A tryptophan on a helix offers its broad aromatic ring to a binder, at a site otherwise rich in charged side chains. It belongs to our target, a DNA helicase DnaB-like N-terminal domain-containing protein. The binder is a nanobody of 125 residues.

Target sequence: MKKGKREGEEIKTIDFIRKIPPQAVEAEIVLLQTIFFDNQVASEARDIISDSGEEFYRHAHEIIYRAMISILKRGGTIDLITLIDELRRQDKLDTVGGTYYLDQLFLKEAPTMKTAEYCPANAEHYAHIIVQKYLLRKIISIGWEVIERANNEDEMRVIISKMRKIKTMIDELIVEVKRRA

Starting nanobody: QVQLVESGGGVVQTGDSLMLSCTVSGHTLSVFESGWFRQTPRKQREFVAAINTFEGSTIYGNSVKGRFTVSRDNAKNMVYLRMNSLKPEDTAVYFCAVSRNWGIFLTPAGEYHYWGQGTQVTVSS

Here is the predicted structure of the unmutated complex.
Amino acid sequence: MKKGKREGEEIKTIDFIRKIPPQAVEAEIVLLQTIFFDNQVASEARDIISDSGEEFYRHAHEIIYRAMISILKRGGTIDLITLIDELRRQDKLDTVGGTYYLDQLFLKEAPTMKTAEYCPANAEHYAHIIVQKYLLRKIISIGWEVIERANNEDEMRVIISKMRKIKTMIDELIVEVKRRA
Amino acid sequence: QVQLVESGGGVVQTGDSLMLSCTVSGHTLSVFESGWFRQTPRKQREFVAAINTFEGSTIYGNSVKGRFTVSRDNAKNMVYLRMNSLKPEDTAVYFCAVSRNWGIFLTPAGEYHYWGQGTQVTVSS
């Protein structure tokens, strides 16, 4: 039984989305590590990445980043103990992968530790890469919405309404990009 | 903000079928992966099923494969879980969840950004 009316285009859309999501998970890891071991780096990251951490591709990294910011806002110091305590307080420790994942990120013997990438001077660069990938994902999501709306309309007035919604999404993204410039 | 509201829970008998619904509202244009999780009072949330918004591919937890079906109505922003051949061990609070991202691992709860409040399903012997 055929899937929908445009199986060939559905396959291309699936392959595009599945195979090429813009993301910089390694930059996320290194940025979090840099903040963890040099807490003052957080002020540079916060100029570029929002305090919500929405720019992170990994939701676990978003949550960890927010927890780090919360600790610093209260005048605390980030270390493994305070980070675990803060994530427990937020009821998010299991969500990020527990102490196991935090050990993998922040213990000096962890496989993710790379001395050359562990440089505070590069924190702004990593933050910009993370934001760039986030914005590219937003562009792709708009493209996906265009495809979805085009595949499901039946009447001209519905087409016009869908076009207006897409324009609004584009305008909002342009505003967001300009705000960050 | 994305809000999720589950409905369709209740008390049923062993062998019965039940369909759960999840209404996704708010800023829904960035919702890519949808999933169902369940939880009993003393366990971590267990992955039940997930569906991709565009391609419609699905994945199921081993304990429900062959009995449960996840589906999505993009026009209505609804996610469904049809549960057949229910067993007492299916008794749990069922949660709908969605992610802003694609290409994620679908089974870890931590990959999902927005969660519903849950609906109780109880399967009597």
């Amino acid at each position: 039984m055929k899937k929908g009316k445009r199986e060939g285009e559905e396959i291309k859309t699936i392959d595009f989305i599945r195979k090429i999501p813009p993301q910089a998970v390694e930059a996320e890891i290194v940025l979090l590590q840099t903040i963890f071991f040099d807490n003052q780096v957080a002020s540079e990251a916060r100029d570029i990445i929002s305090d919500s951490g929405e720019e992170f591709y990994r939701h676990a990294h978003e949550i960890i980043y927010r927890a780090m910011i919360s600790i610093l806002k209260r005048g605390g110091t980030i270390d493994l103990i305070t980070l675990i305590d803060e994530l427990r307080r937020q009821d998010k420790l299991d969500t990020v992968g527990g102490t196991y994942y935090l050990d993998q990120l922040f213990l000096k013997e962890a496989p993710t530790m790379k001395t050359a990438e562990y440089c505070p001077a590069n924190a702004e660069h990593y933050a910009h890469i993370i934001v760039q990938k986030y914005l590219l994902r937003k562009i792709i999501s708009i493209g996906w919405e265009v495809i979805e709306r085009a595949n499901n309309e039946d009447e001209m007035r519905v087409i016009i309404s869908k076009m207006r919604k897409i324009k609004t999404m584009i305008d909002e993204l342009i505003v967001e990009v300009k705000r960050r410039a | 903000q994305v809000q999720l509201v589950e409905s369709g829970g209740g008390v049923v008998q062993t062998g019965d079928s039940l369909m759960l619904s999840c209404t996704v509202s708010g800023h829904t244009l960035s919702v890519f992966e949808s999933g169902w999780f369940r939880q009993t009072p003393r366990k971590q949330r267990e992955f039940v099923a997930a569906i991709n918004t565009f391609e419609g591919s699905t994945i199921y937890g081993n304990s429900v494969k062959g009995r449960f079906t996840v589906s999505r109505d993009n026009a209505k922003n609804m996610v469904y879980l049809r549960m057949n051949s229910l067993k007492p061990e299916d008794t749990a609070v069922y949660f709908c969840a969605v992610s802003r991202n694609w290409g994620i691992f679908l089974t870890p709860a931590g990959e999902y950004h927005y969660w519903g409040q849950g609906t109780q399903v109880t399967v009597s012997s």

Every structure and binding outcome here is a computational prediction, and none is measured in an assay. Numbering runs sequentially along each chain and follows no antibody scheme.

At the start, the binder's CDR1 and CDR2 loops place F32, T53 and F54 against that tryptophan, target W144. In CDR3, N101 lies against target Y57, W102 against target P21, R137 and I140, and H113 against target H59. Salt bridges join binder R100 to target E62 and binder E111 to target R58.

## Candidate 1: position 108

The predicted consequence of P to L at position 108, in CDR3, is stronger binding. Proline makes no lasting contact, whereas leucine just reaches target R58. So light a touch hardly explains the gain, and freeing the backbone from proline's ring may contribute. We carry L108 forward.

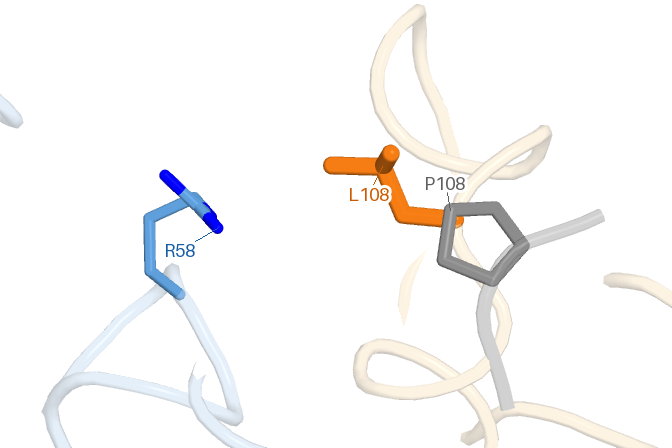
P to L at position 108 beside target R58, with the old side chain gray, the new one orange and target residues blue. Throughout, dashed lines are the polar contacts of just the one model drawn; the discussion ignores those that don't recur across predictions.

## Candidate 2: position 111

Compared with the best design so far, E to D at position 111, in CDR3, is predicted to bind more weakly. Aspartate keeps the salt bridge to target R58 and the hydrogen bond to the backbone of target H59. It loses the packing against H59 and the bond to the backbone of target A60. The charge is unchanged, so the shorter reach is the likely cause.

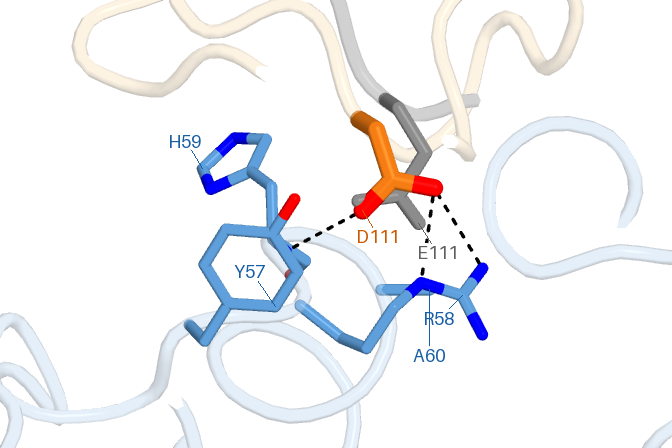
E to D at position 111, with target Y57, R58, H59 and A60.

## Candidate 3: positions 103 and 110

With G to T at position 103 and G to A at position 110, the modelled complex seems far more loosely bound. In CDR3, G103 grazes target R18, K19, P21 and Y57, while the backbone of G110 hydrogen-bonds to target H59. The mutant has no reliable placement. Glycine allows tight turns and close approaches that side chains can obstruct, but either mutation could be responsible.

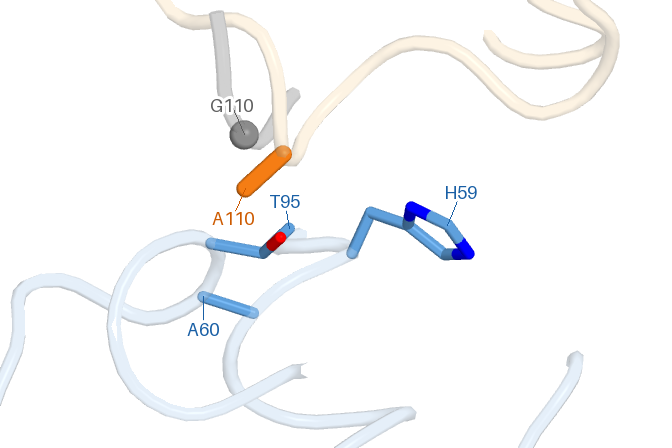
G to A at position 110, with target H59, A60 and T95.

## Candidate 4: positions 52 and 55

Once we have N to Q at position 52 and E to D at position 55, both in CDR2, the binder is expected to grip more tightly. Position 52 gives up a faint contact with target R18, and position 55 trades light contacts along target F16 to K19 for a brush with I14. Binder T53 now settles against target W144, which may explain the gain. We keep both mutations without being able to credit either alone.

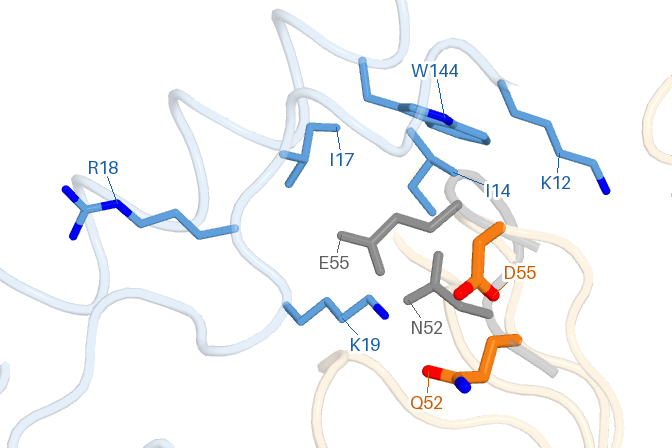
N to Q at position 52 and E to D at position 55, with target I14, R18, K19 and W144.

## Candidate 5: position 54

Note that F to L at position 54, in CDR2, leaves predicted affinity about as it is. Leucine covers target I14, I17 and W144 as phenylalanine does, suggesting that an aromatic ring is dispensable. New contacts elsewhere, including a salt bridge from binder D55 to target K19, bring no clear benefit. F54 stays.

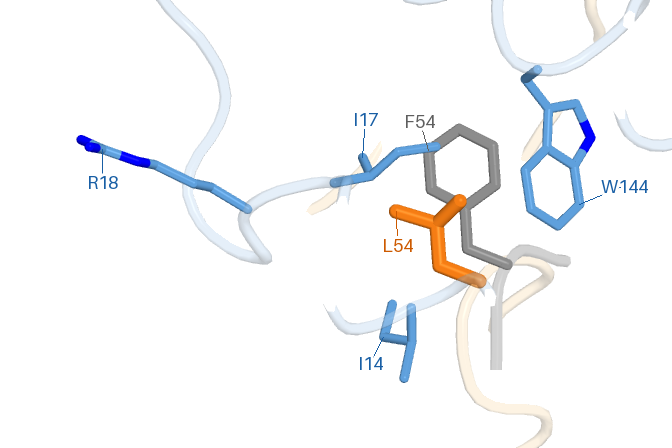
F to L at position 54, with target I14, I17, R18 and W144.

## Candidate 6: positions 104 and 110

I to V at position 104 with G to D at position 110 results in greatly weakened predicted binding. Beforehand, these CDR3 residues skim target Y57 and make a backbone hydrogen bond to target H59, respectively. Afterwards, the binder's position is uncertain. Losing G110 again is suggestive, although valine's part cannot be separated out.

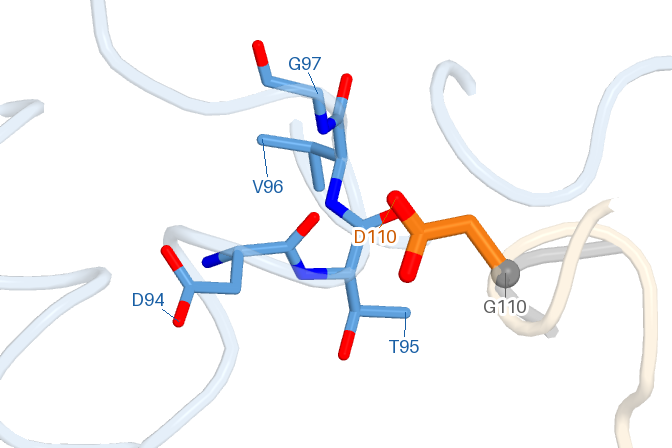
G to D at position 110, overlaid on the earlier pose, with target D94, T95, V96 and G97.

## Candidate 7: positions 54 and 112

Against the best design so far, F to Y at position 54 plus Y to H at position 112 is computed to be much weaker. The binder shifts: Y54 leaves target I14, I17 and W144 for K19, and binder F32 loses target S141. In CDR3, H112 retains the backbone bond to target H59. A hydroxyl may suit the hydrophobic patch poorly, but the histidine could also be at fault.

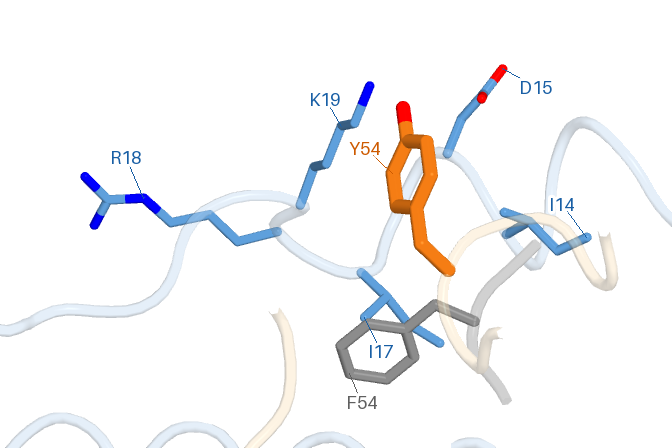
F to Y at position 54, with the old binder overlaid on the new pose near target I14, I17 and K19.

## Candidate 8: positions 56 and 112

With G to L at position 56 and Y to V at position 112, the predicted complex looks much looser. G56, in CDR2, has no persistent target partner, while Y112 bonds to target H59 through its backbone. No dependable arrangement emerges for the mutant, so the contacts cannot tell us which change matters.

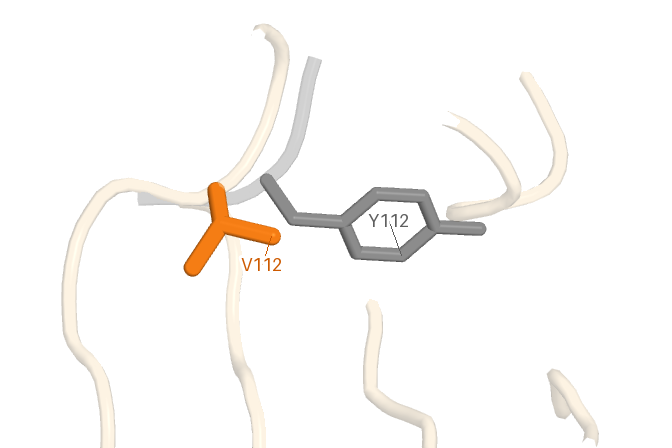
Y to V at position 112, with no target residue near enough to draw.

## Candidate 9: positions 54 and 101

After F to L at position 54 and N to V at position 101, the expected grip is far looser. L54 holds target W144 but loses I14 and I17. In CDR3, V101 still rests on target Y57, but lacks asparagine's hydrogen bonds to the Y57 backbone and target R137. The binder moves, and its R100 parts from target E62. Since L54 alone is tolerated, suspicion falls on the lost amide, or on the combination.

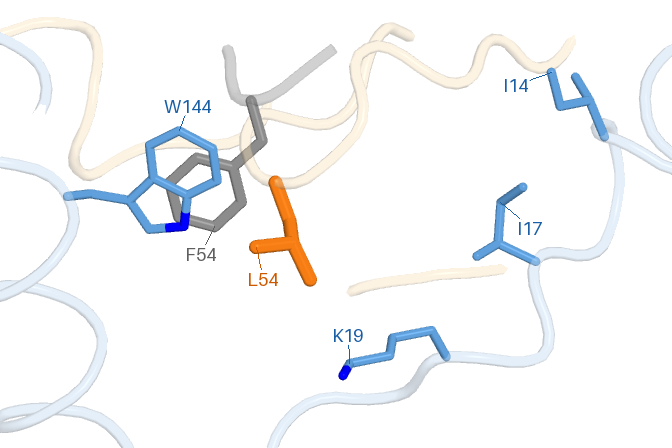
F to L at position 54, with target I14, I17, K19 and W144.

## Candidate 10: positions 112 and 113

Notice that Y to L at position 112 with H to T at position 113 sharply lowers predicted affinity. Both original CDR3 residues engage target H59, Y112 by its backbone and H113 by packing. The mutant cannot be placed with confidence. Removing the rings may unsettle this end of the loop.

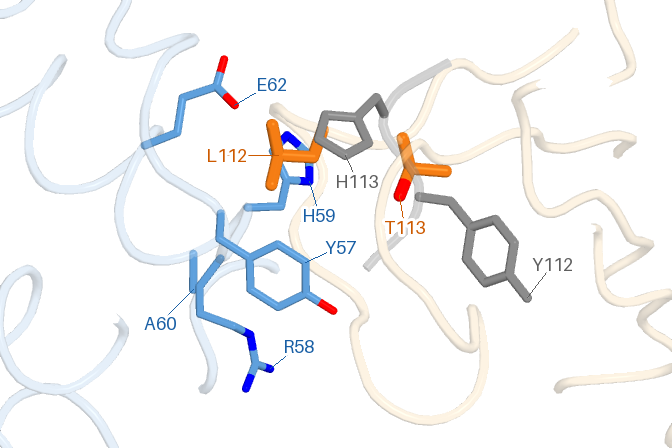
Y to L at position 112 and H to T at position 113, overlaid on the earlier pose near target R58, H59 and E62.

## Candidate 11: positions 110 and 111

The consequence of G to V at position 110 and E to T at position 111 is much weaker computed binding. There is no trustworthy structure to inspect. Still, neutral threonine cannot replace the salt bridge to target R58, and branched valine may distort the backbone that bonds to target H59.

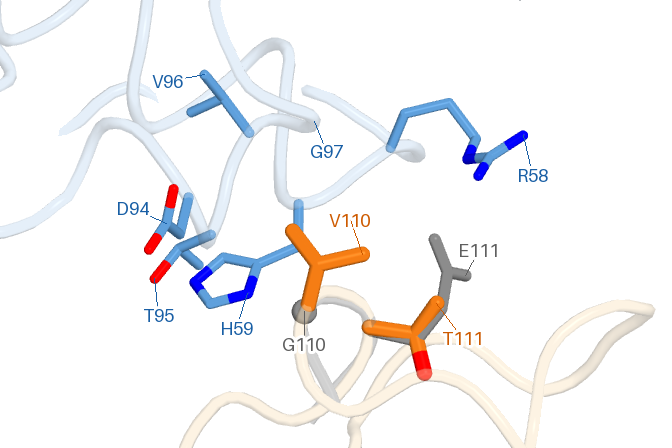
G to V at position 110 and E to T at position 111, overlaid on the earlier pose near target R58, H59 and T95.

## Candidate 12: position 112

Relative to the best design so far, Y to R at position 112 is predicted to be far weaker. The binder finds no convincing orientation, and here a single mutation is responsible. Tyrosine's bond to target H59 uses only the backbone, so it does not explain the loss. Perhaps the ring supports the shape of CDR3, which would also fit the results with histidine, valine and leucine.

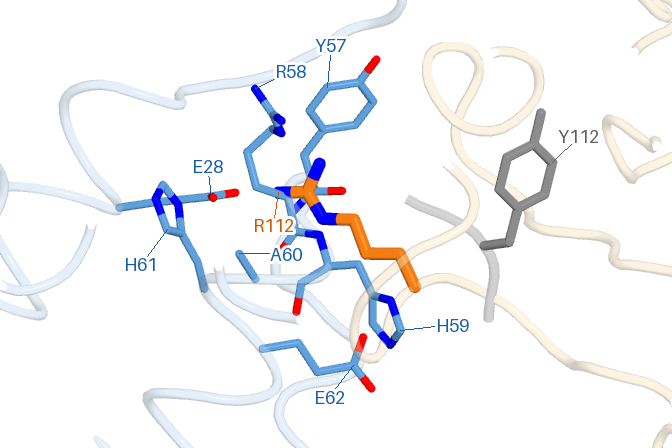
Y to R at position 112, overlaid on the earlier pose, with target E28 and Y57 through E62.

## Candidate 13: position 55

With D to W at position 55, the modelled complex seems about as tightly bound. Aspartate only brushes target I14, whereas tryptophan spreads from CDR2 across target I14, I17, R18 and K19. More contact need not mean a better design, and D55 stays.

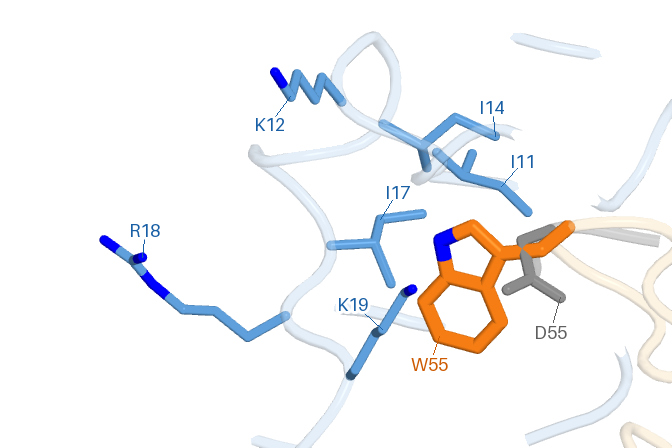
D to W at position 55, with target I14, I17, R18 and K19.

## Candidate 14: positions 32 and 53

Once F to L at position 32 and T to A at position 53 are made, the binder is predicted to hold on more tightly. These smaller CDR1 and CDR2 side chains let go of target S141 and W144, respectively. Meanwhile, binder T28 gains packing and a hydrogen bond with target E145, and binder S30 bonds to target E148. Less bulk may let CDR1 sit better on the helix. Both mutations are carried forward.

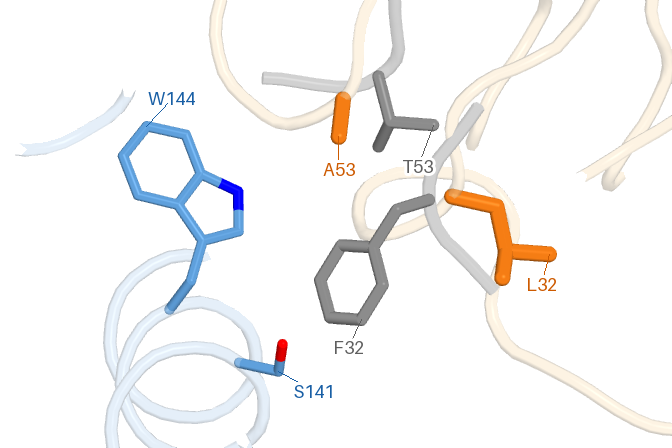
F to L at position 32 and T to A at position 53, with target S141 and W144.

## Candidate 15: position 57

Note that S to R at position 57, in CDR2, leaves computed affinity essentially unchanged. Serine has no stable contact at this stage, while arginine forms a salt bridge with target D15. However, binder D55 also comes near D15, and their repulsion may offset the gain. We keep S57.

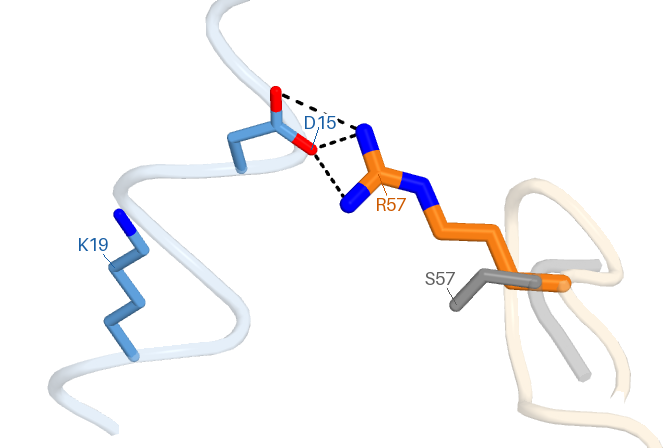
S to R at position 57, with target D15 and K19.

## Candidate 16: positions 54 and 57

F to V at position 54 with S to Q at position 57 leads to weaker predicted binding. Valine still meets target W144, and glutamine, like serine, finds no regular partner. Binder V31 loses target S141, although binder Q44 and A53 gain contacts with target D94 and W144, respectively. Valine may be too small to cover the tryptophan well, but its effect is not isolated.

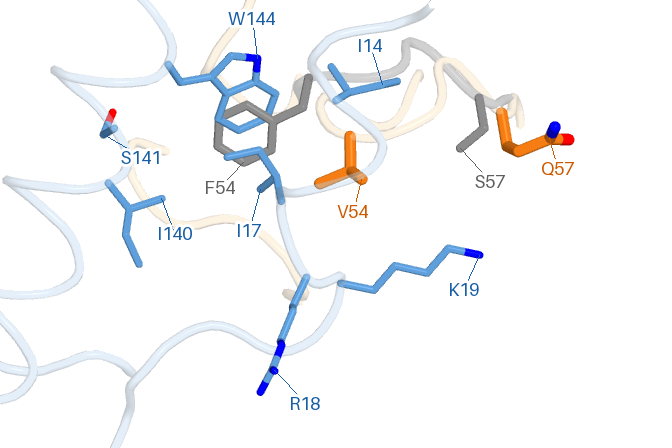
F to V at position 54 and S to Q at position 57, with target I14, I17, S141 and W144.

## What this target wants

The best design overall is candidate 14, predicted to bind far better than the start. It carries F to L at position 32, N to Q at 52, T to A at 53, E to D at 55 and P to L at 108.

Final nanobody: QVQLVESGGGVVQTGDSLMLSCTVSGHTLSVLESGWFRQTPRKQREFVAAIQAFDGSTIYGNSVKGRFTVSRDNAKNMVYLRMNSLKPEDTAVYFCAVSRNWGIFLTLAGEYHYWGQGTQVTVSS

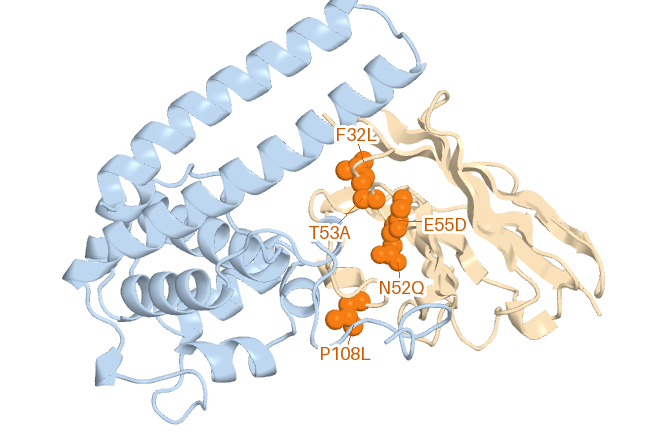
The final complex, with the target pale blue, the binder pale orange and side chains that differ from the start as orange spheres.

The predictions favor a CDR3 fitted closely to the target stretch from Y57 to E62. Binder R100 supplies a positive charge for target E62, and binder E111 a long acidic side chain for target R58. The amide of binder N101 bonds to target Y57 and R137. Binder W102, never varied here, lays its large ring against target P21, R137 and I140, while binder H113 rests on target H59. The glycines at binder positions 103 and 110 appear worth keeping, though they change only alongside other mutations. Leucine is preferred to proline at 108.

On the helix, the predictions favor small hydroxyl side chains at binder positions 28 and 30 for target E145 and E148. Target W144 takes hydrophobic cover from binder V31 and from phenylalanine or leucine at 54, with reduced bulk at 32 and 53 favored as a pair.

They argue against shortening binder E111, replacing Y112, or giving up the CDR3 glycines and the N101 amide. Extra contacts from CDR2 to the target stretch from I14 to K19 bring no clear predicted gain.